Scientist: The target, a bacterial HMA domain-containing protein, is MTKVEVNYEFTAPFEEAWTGAIERLHGIYGMQLIQLAPGLDRLKVGFDASRLKITDVESQLRQAGLPLRRVD
The starting minibinder is QLEAELEAIKAEFAQELMQVLQELQQAVQQGEEASINRAMRKFFRALRKSHRKLNKILKKMGMSKAERRRKIREFLRPFLRAYNRILELSQ

Modelled complex:
């Protein structure tokens, strides 16, 4: 098991629809953790790197409509 | 009247969010992965419902999009802090 955590920040003000998108992302195989910052401005994503690559995770985030940039 | 409706909506969703946080805490304490995932999904479902309903009532009250965003952020903040702390302490 290989845990990877990546931090993102939203590039636009938070929108209601993104809470639904975040909910649905929990159904992705290998996705382990999704934490929304209390300021609604950052997202931490944890996943199993033996099942997902970071490029797969970022593709899923983009397909969900989440305007994010990686911040380490 | 709208103010009373707003307070009732906040109380309803505060109760729902607190119940899910208790479920998450219990699941984390037991280390049961499926229950943890279920509680995490329930939490974001409750967040979505509360965001949607708060946005509707605040709009009826005549608040701008920026003001509604600020009010909703303030309402959600303590629940997000608790959620994140529960998960961080489980590590």
């Amino acid at each position: 098991m290989t845990k990877v955590e990546v931090n993102y920040e939203f590039t636009a003000p938070f929108e209601e629809a993104w809470t639904g998108a975040i909910e649905r992302l929990h159904g992705i195989y290998g996705m382990q953790l999704i934490q929304l910052a209390p300021g609604l401005d950052r997202l931490k994503v944890g996943f199993d790197a033996s099942r997902l690559k970071i490029t797969d995770v970022e593709s899923q985030l983009r397909q969900a409509g989440l305007p994010l940039r990686r911040v380490d | 009247q709208l103010e009373a409706e707003l307070e009732a909506i906040k109380a309803e969703f505060a109760q729902e969010l607190m119940q899910v946080l208790q479920e998450l805490q219990q699941a984390v304490q037991q280390g049961e992965e499926a229950s943890i995932n279920r509680a995490m999904r329930k939490f974001f479902r409750a967040l979505r419902k509360s965001h949607r309903k708060l946005n509707k009532i605040l709009k009826k009250m005549g608040m701008s999009k920026a003001e509604r965003r600020r009010k909703i952020r303030e309402f959600l903040r303590p629940f997000l802090r608790a959620y994140n702390r529960i998960l961080e302490l489980s590590q």
Where do they meet?

Colleague: Binder helix 2 lies along the target's helical stretch from E16 to H26. Helix 3 covers the target's strand from L33 to L36, the loop after it, and P13 to E15. All structures and binding outcomes here are computed predictions, not assay measurements.

Scientist: Round one is R41E+F44V+L87I. R41 touches target H26, F44 target I22, E23, H26 and L36, and L87 target L33 and Q35. Is this a weaker or stronger partner?

Colleague: Weaker, the prediction says. I87 keeps its contacts, but E41 only grazes H26 and V44 loses L36. Valine may be too short to span that surface.

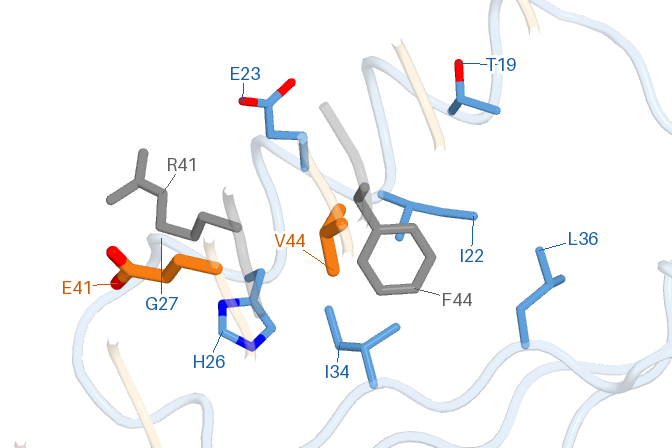
F44V and R41E near target I22, E23, H26 and L36, with old side chains gray, new ones orange and target residues blue. In every panel, a dashed line is a polar contact in that particular model; the text counts only contacts that most of the models share.

Scientist: N55 grazes target E16, while N84 hydrogen-bonds with target Q35 and the L36 backbone. Does N55H+N84D leave affinity intact?

Colleague: No, predicted affinity drops sharply. H55 has no lasting contact, and D84 loses the L36 bond, probably because aspartate lacks asparagine's hydrogen-bond donor.

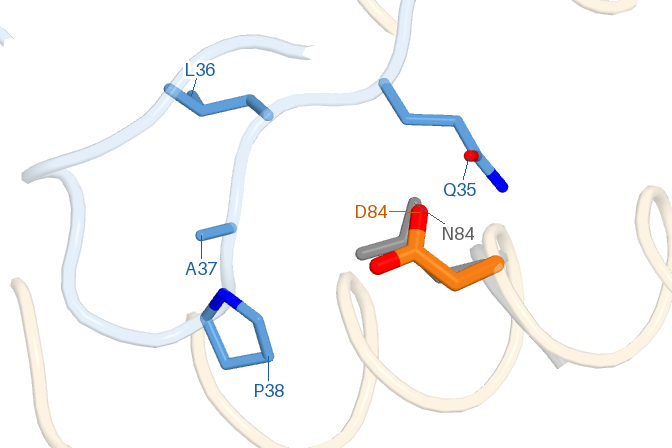
N84D beside target Q35 and L36.

Scientist: R77 only brushes target P38, and E88 target Q35 and K44. Before I order R77A+E88D, does it hurt binding?

Colleague: No, it's predicted to help, and becomes the parent sequence. A77 rests against P38 and D88 hydrogen-bonds to Q35. The shorter side chains may fit better, though either could be responsible.

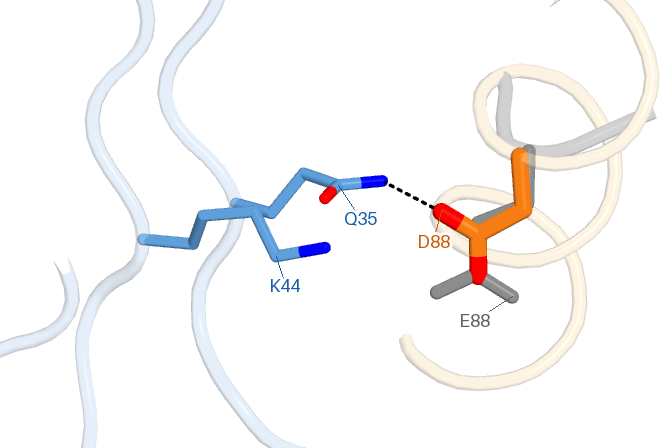
E88D with target Q35 and K44.

Scientist: Would N84S+L87E count as affinity-maturing? N84 holds target Q35 and L36, and L87 touches Q35.

Colleague: No, it badly erodes predicted affinity. E87 gains a hydrogen bond to Q35, but S84 loses its bonds to the strand, probably for lack of reach.

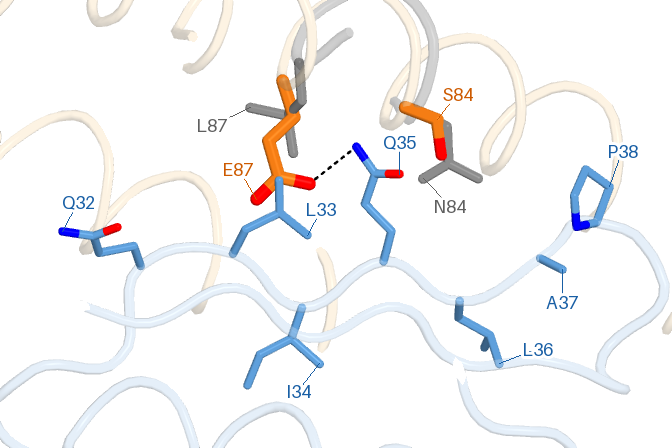
L87E and N84S along target L33 to L36.

Scientist: E33 has no steady partner, K65 forms a salt bridge with target E15, and Q91 hydrogen-bonds to target E5. Is E33I+K65L+Q91E weaker or stronger?

Colleague: Neither, as modelled, so the parent stays. I33 and L65 make no steady contact, binder R69 also loses its E15 bridge, and E91 sits near like-charged E5. These polar contacts seem to matter little.

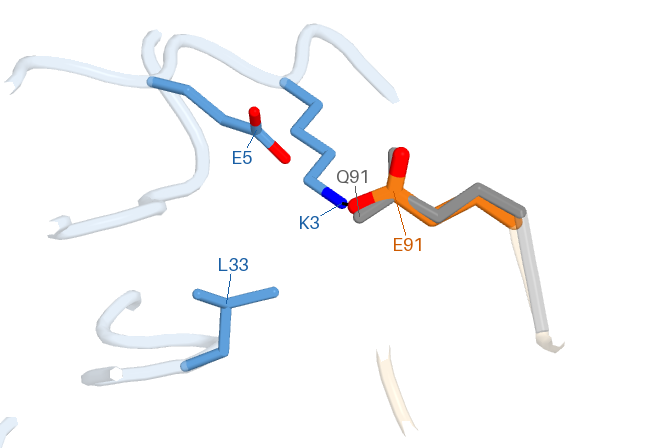
Q91E near target K3 and E5.

Scientist: R48 lies against target T19 and G20, and L80 against target L36 and P38. Does affinity survive R48K+L80Q?

Colleague: It's predicted to drop. K48 approaches target R24, another positive charge. Q80 hydrogen-bonds to the target's L36 and A37 backbone, which may not repay losing leucine's nonpolar contact.

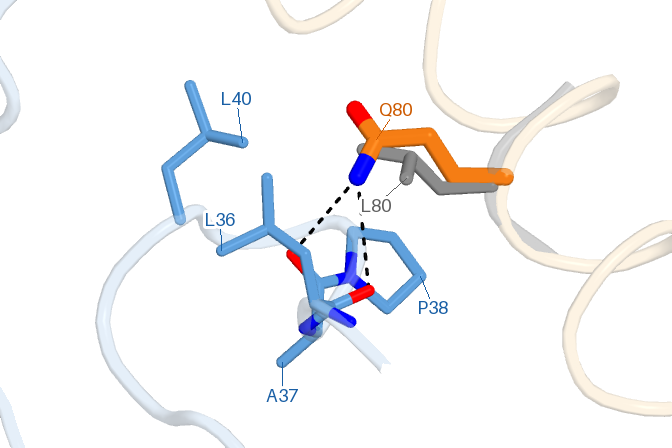
L80Q beside target L36, A37 and P38.

Scientist: R52 touches target E16, K65 pairs with target E15, and R81 touches target P38. Would R52K+K65A+R81Y hurt?

Colleague: No, it's predicted to be essentially neutral, and isn't kept. K52 retains E16, Y81 only skims P38, and the E15 bridges again look dispensable.

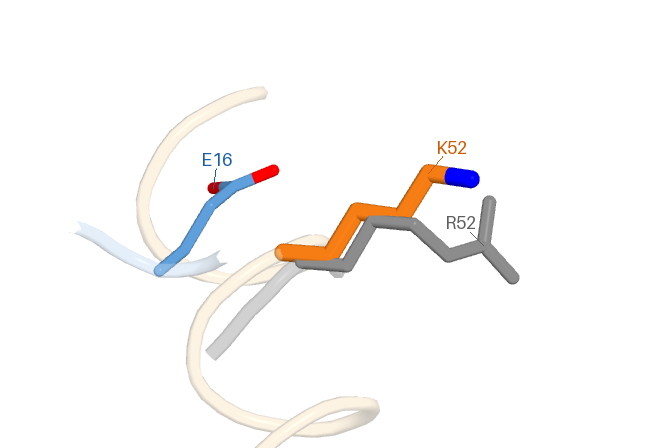
R52K next to target E16.

Scientist: Does F44Y+L47V+K65H mature affinity? F44 spans target I22, E23, H26 and L36, L47 grazes target T19, and K65 bridges to target E15.

Colleague: No, computed affinity stays flat, and the parent stands. Y44 keeps those contacts and adds hydrogen bonds to the target's I34 and L36 backbone. V47 meets T19, and H65 loses E15. Either aromatic ring seems acceptable at 44.

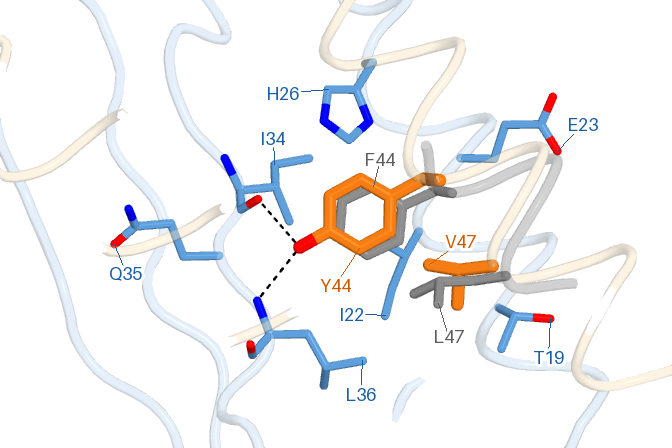
F44Y and L47V with target T19, I22, I34 and L36.

Scientist: N55 brushes target E16, K65 pairs with target E15, and L80 covers target L36 and P38. Is N55R+K65R+L80W weaker or stronger?

Colleague: Much weaker in the prediction, with no reliable placement on the target. Contacts can't explain it, then, but tryptophan may be too bulky at 80.

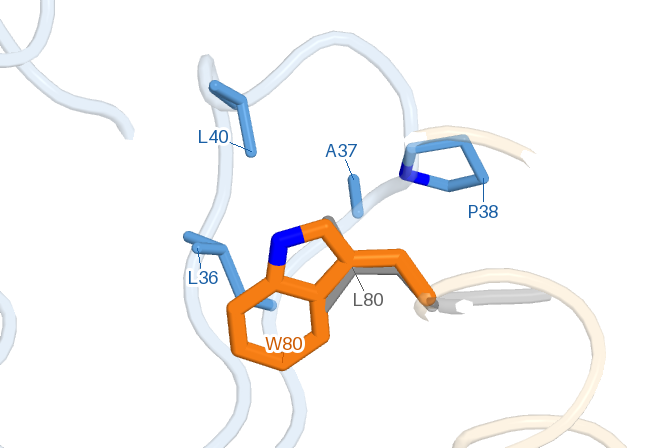
L80W by target L36 and P38.

Scientist: L47 grazes target T19, R52 touches target E16, and A77 target P38. Is affinity intact with L47Y+R52F+A77L?

Colleague: No, modelled affinity falls steeply. Y47 meets T19 and L77 keeps P38, but F52 leaves E16, and binder H51 loses target F14. The added bulk might shift the helices.

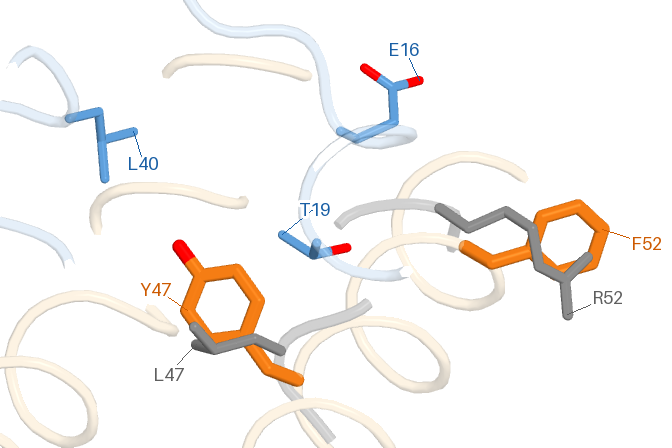
L47Y and R52F near target E16 and T19.

Scientist: R69 touches target P13, bonds to the F14 backbone and bridges to E15. R73 lies on target G39 and L40, and N84 holds the strand. Does R69V+R73F+N84S hurt?

Colleague: Yes, predicted binding suffers greatly. F73 adds target P38, but V69 loses every partner and S84 scarcely reaches the strand. Both losses plausibly contribute.

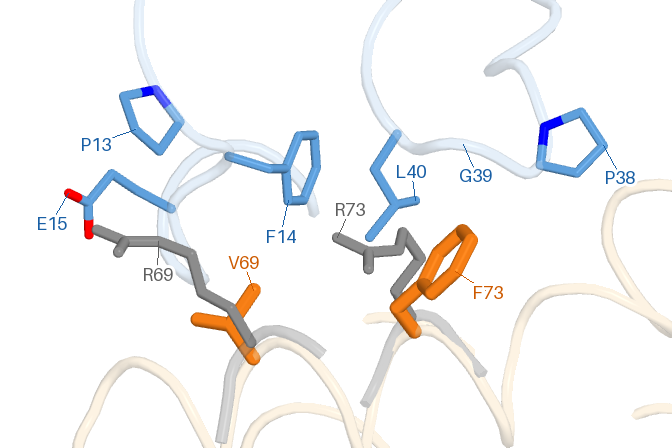
R73F and R69V with target P13 to E15 and P38 to L40.

Scientist: R41 touches target H26, A77 target P38, and L80 target L36 and P38. Is R41H+A77I+L80W affinity-maturing?

Colleague: No, predicted affinity erodes severely, and the binding position is uncertain. That's true of both variants with W80, which suggests crowding there.

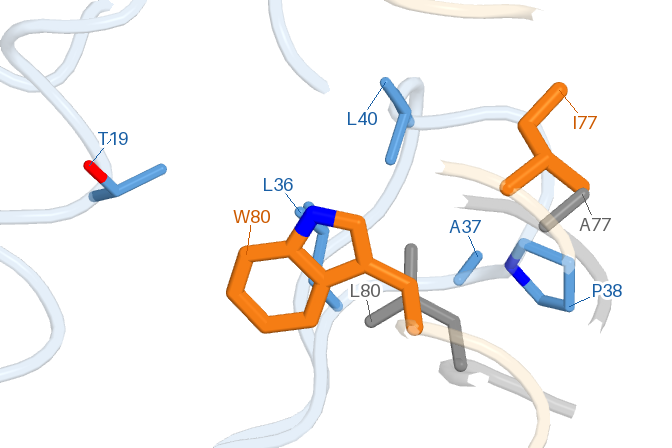
L80W and A77I around target L36 and P38.

Scientist: And R41K+A77F, where the old residues touch target H26 and P38 respectively: weaker or stronger?

Colleague: Apparently neither, by prediction, so it isn't adopted. Both contacts persist. Since phenylalanine is tolerated, bulk at 77 probably doesn't explain the earlier setbacks by itself.

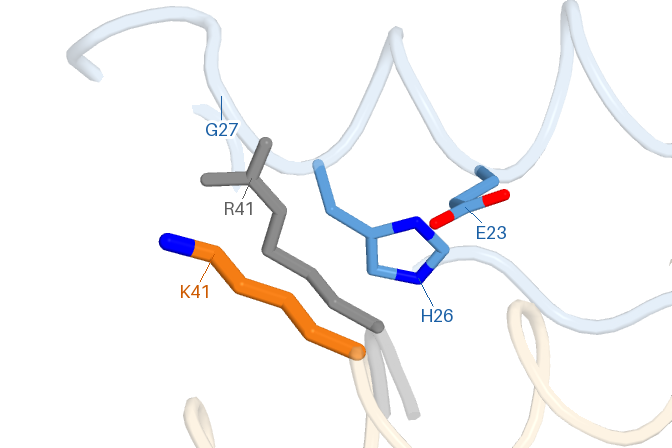
R41K near target E23 and H26.

Scientist: R69 engages target P13 to E15, and A77 target P38. Does R69H+A77V preserve affinity?

Colleague: No, computed affinity declines. V77 keeps P38, while H69 merely brushes F14. Arginine's long reach to that loop is the likelier loss.

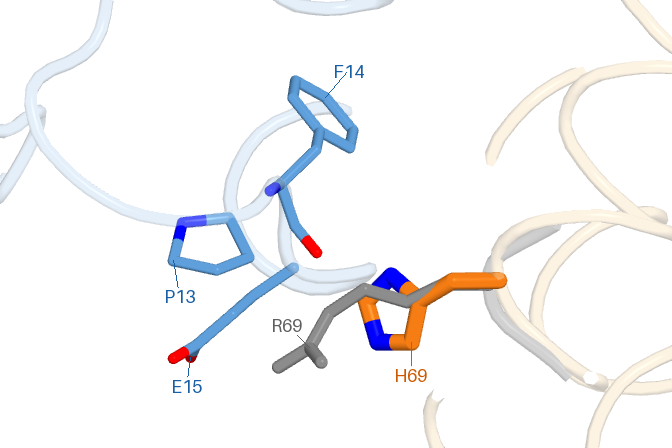
R69H facing target P13, F14 and E15.

Scientist: R48 touches target T19 and G20, R52 target E16, and R73 target G39 and L40. Would R48P+R52V+R73E harm binding?

Colleague: Yes, it's expected to suffer. P48 keeps only T19, V52 hardly reaches E16, and E73 keeps its contacts. Both E15 bridges go too, and proline may distort helix 2.

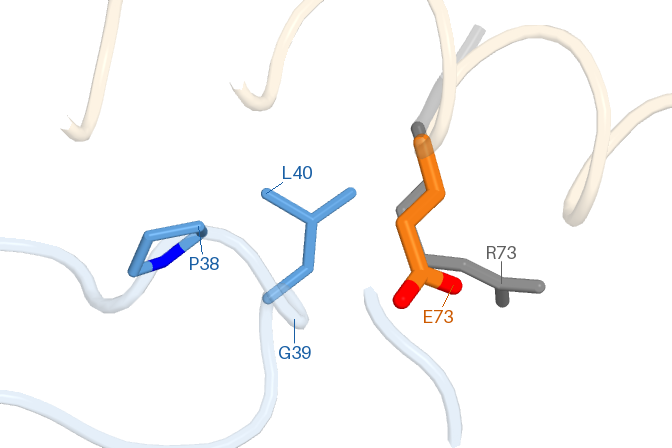
R73E beside target G39 and L40.

Scientist: N55 grazes target E16, R73 covers target G39 and L40, and N84 bonds to target Q35 and L36. Does N55H+R73E+N84R mature affinity?

Colleague: No, modelled affinity erodes heavily. H55 has no steady partner, E73 stays in contact, and R84 only skims Q35. Each replacement of N84 so far loses the L36 bond, suggesting a specific need for asparagine.

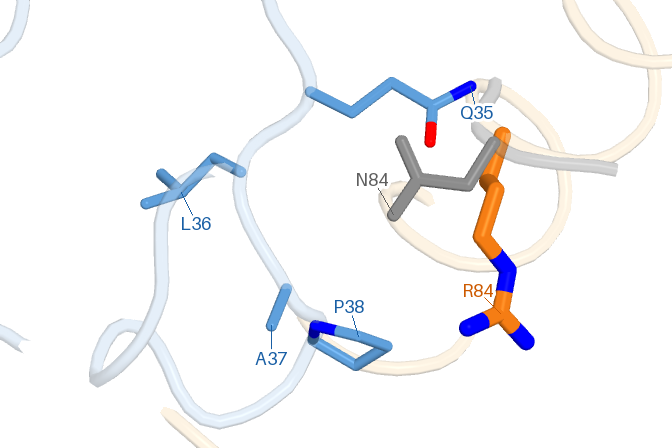
N84R by target Q35 and L36.

Scientist: L80 sits on target L36 and P38, and D88 hydrogen-bonds to target Q35. Is L80K+D88L weaker or stronger?

Colleague: Far weaker, as predicted, with no trustworthy arrangement to inspect. Placing a charge against that nonpolar patch could be costly, as could losing D88's bond.

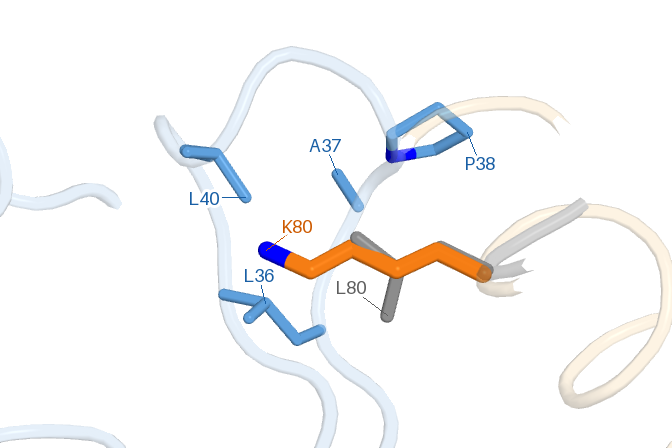
L80K near target L36 and P38, overlaid on the parent's pose.

Scientist: R73 contacts target G39 and L40, and L80 target L36 and P38. Does R73Y+L80R leave affinity intact?

Colleague: No, predicted affinity plunges, again without a dependable binding position. I suspect the charge at 80, though Y73 isn't tested separately.

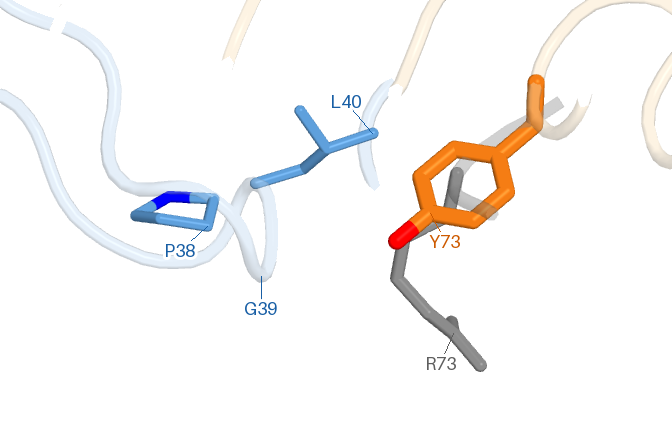
R73Y near target P38, G39 and L40.

Scientist: N37 hydrogen-bonds to the target's H26 backbone, R48 touches target T19 and G20, and H51 target F14 and E16. Before I order N37T+R48S+H51W, does it hurt?

Colleague: No, it's predicted to help, and becomes the parent sequence. T37 only grazes H26, but S48 hydrogen-bonds to T19, and W51 adds target L40 to its contacts. The larger ring may bury more nonpolar surface, though no change is isolated.

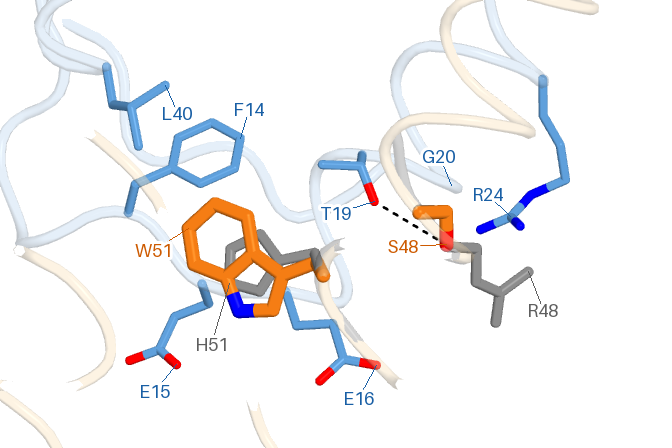
H51W and R48S with target F14, E16, T19 and L40.

Scientist: Which design comes out best overall?

Colleague: That one, with a confidently modelled interface and better predicted binding than the start. It carries N37T+R48S+H51W+R77A+E88D: QLEAELEAIKAEFAQELMQVLQELQQAVQQGEEASITRAMRKFFRALSKSWRKLNKILKKMGMSKAERRRKIREFLAPFLRAYNRILDLSQ

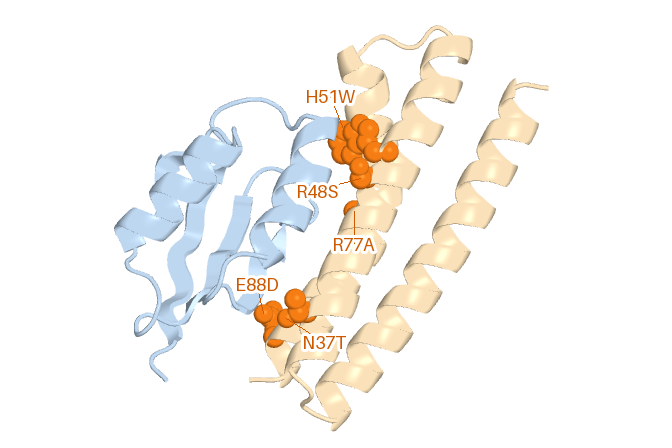
The final complex, target pale blue and binder pale orange, with changed side chains as orange spheres.

Scientist: So what does this target want?

Colleague: The predictions favor an aromatic ring at binder 44 across target I22 to H26 and L36, leucine at 80 on target L36 and P38, asparagine at 84 bonding to the strand, and arginine at 69 reaching target P13 and F14. They also favor S48 with W51, and A77 with D88, which ends up bridging to target K44, though each pair is supported only as part of a combined change. The salt bridges to target E15 look optional. They argue against polar, charged or oversized residues at 80, replacing N84, shortening 44 or 69, and proline within helix 2.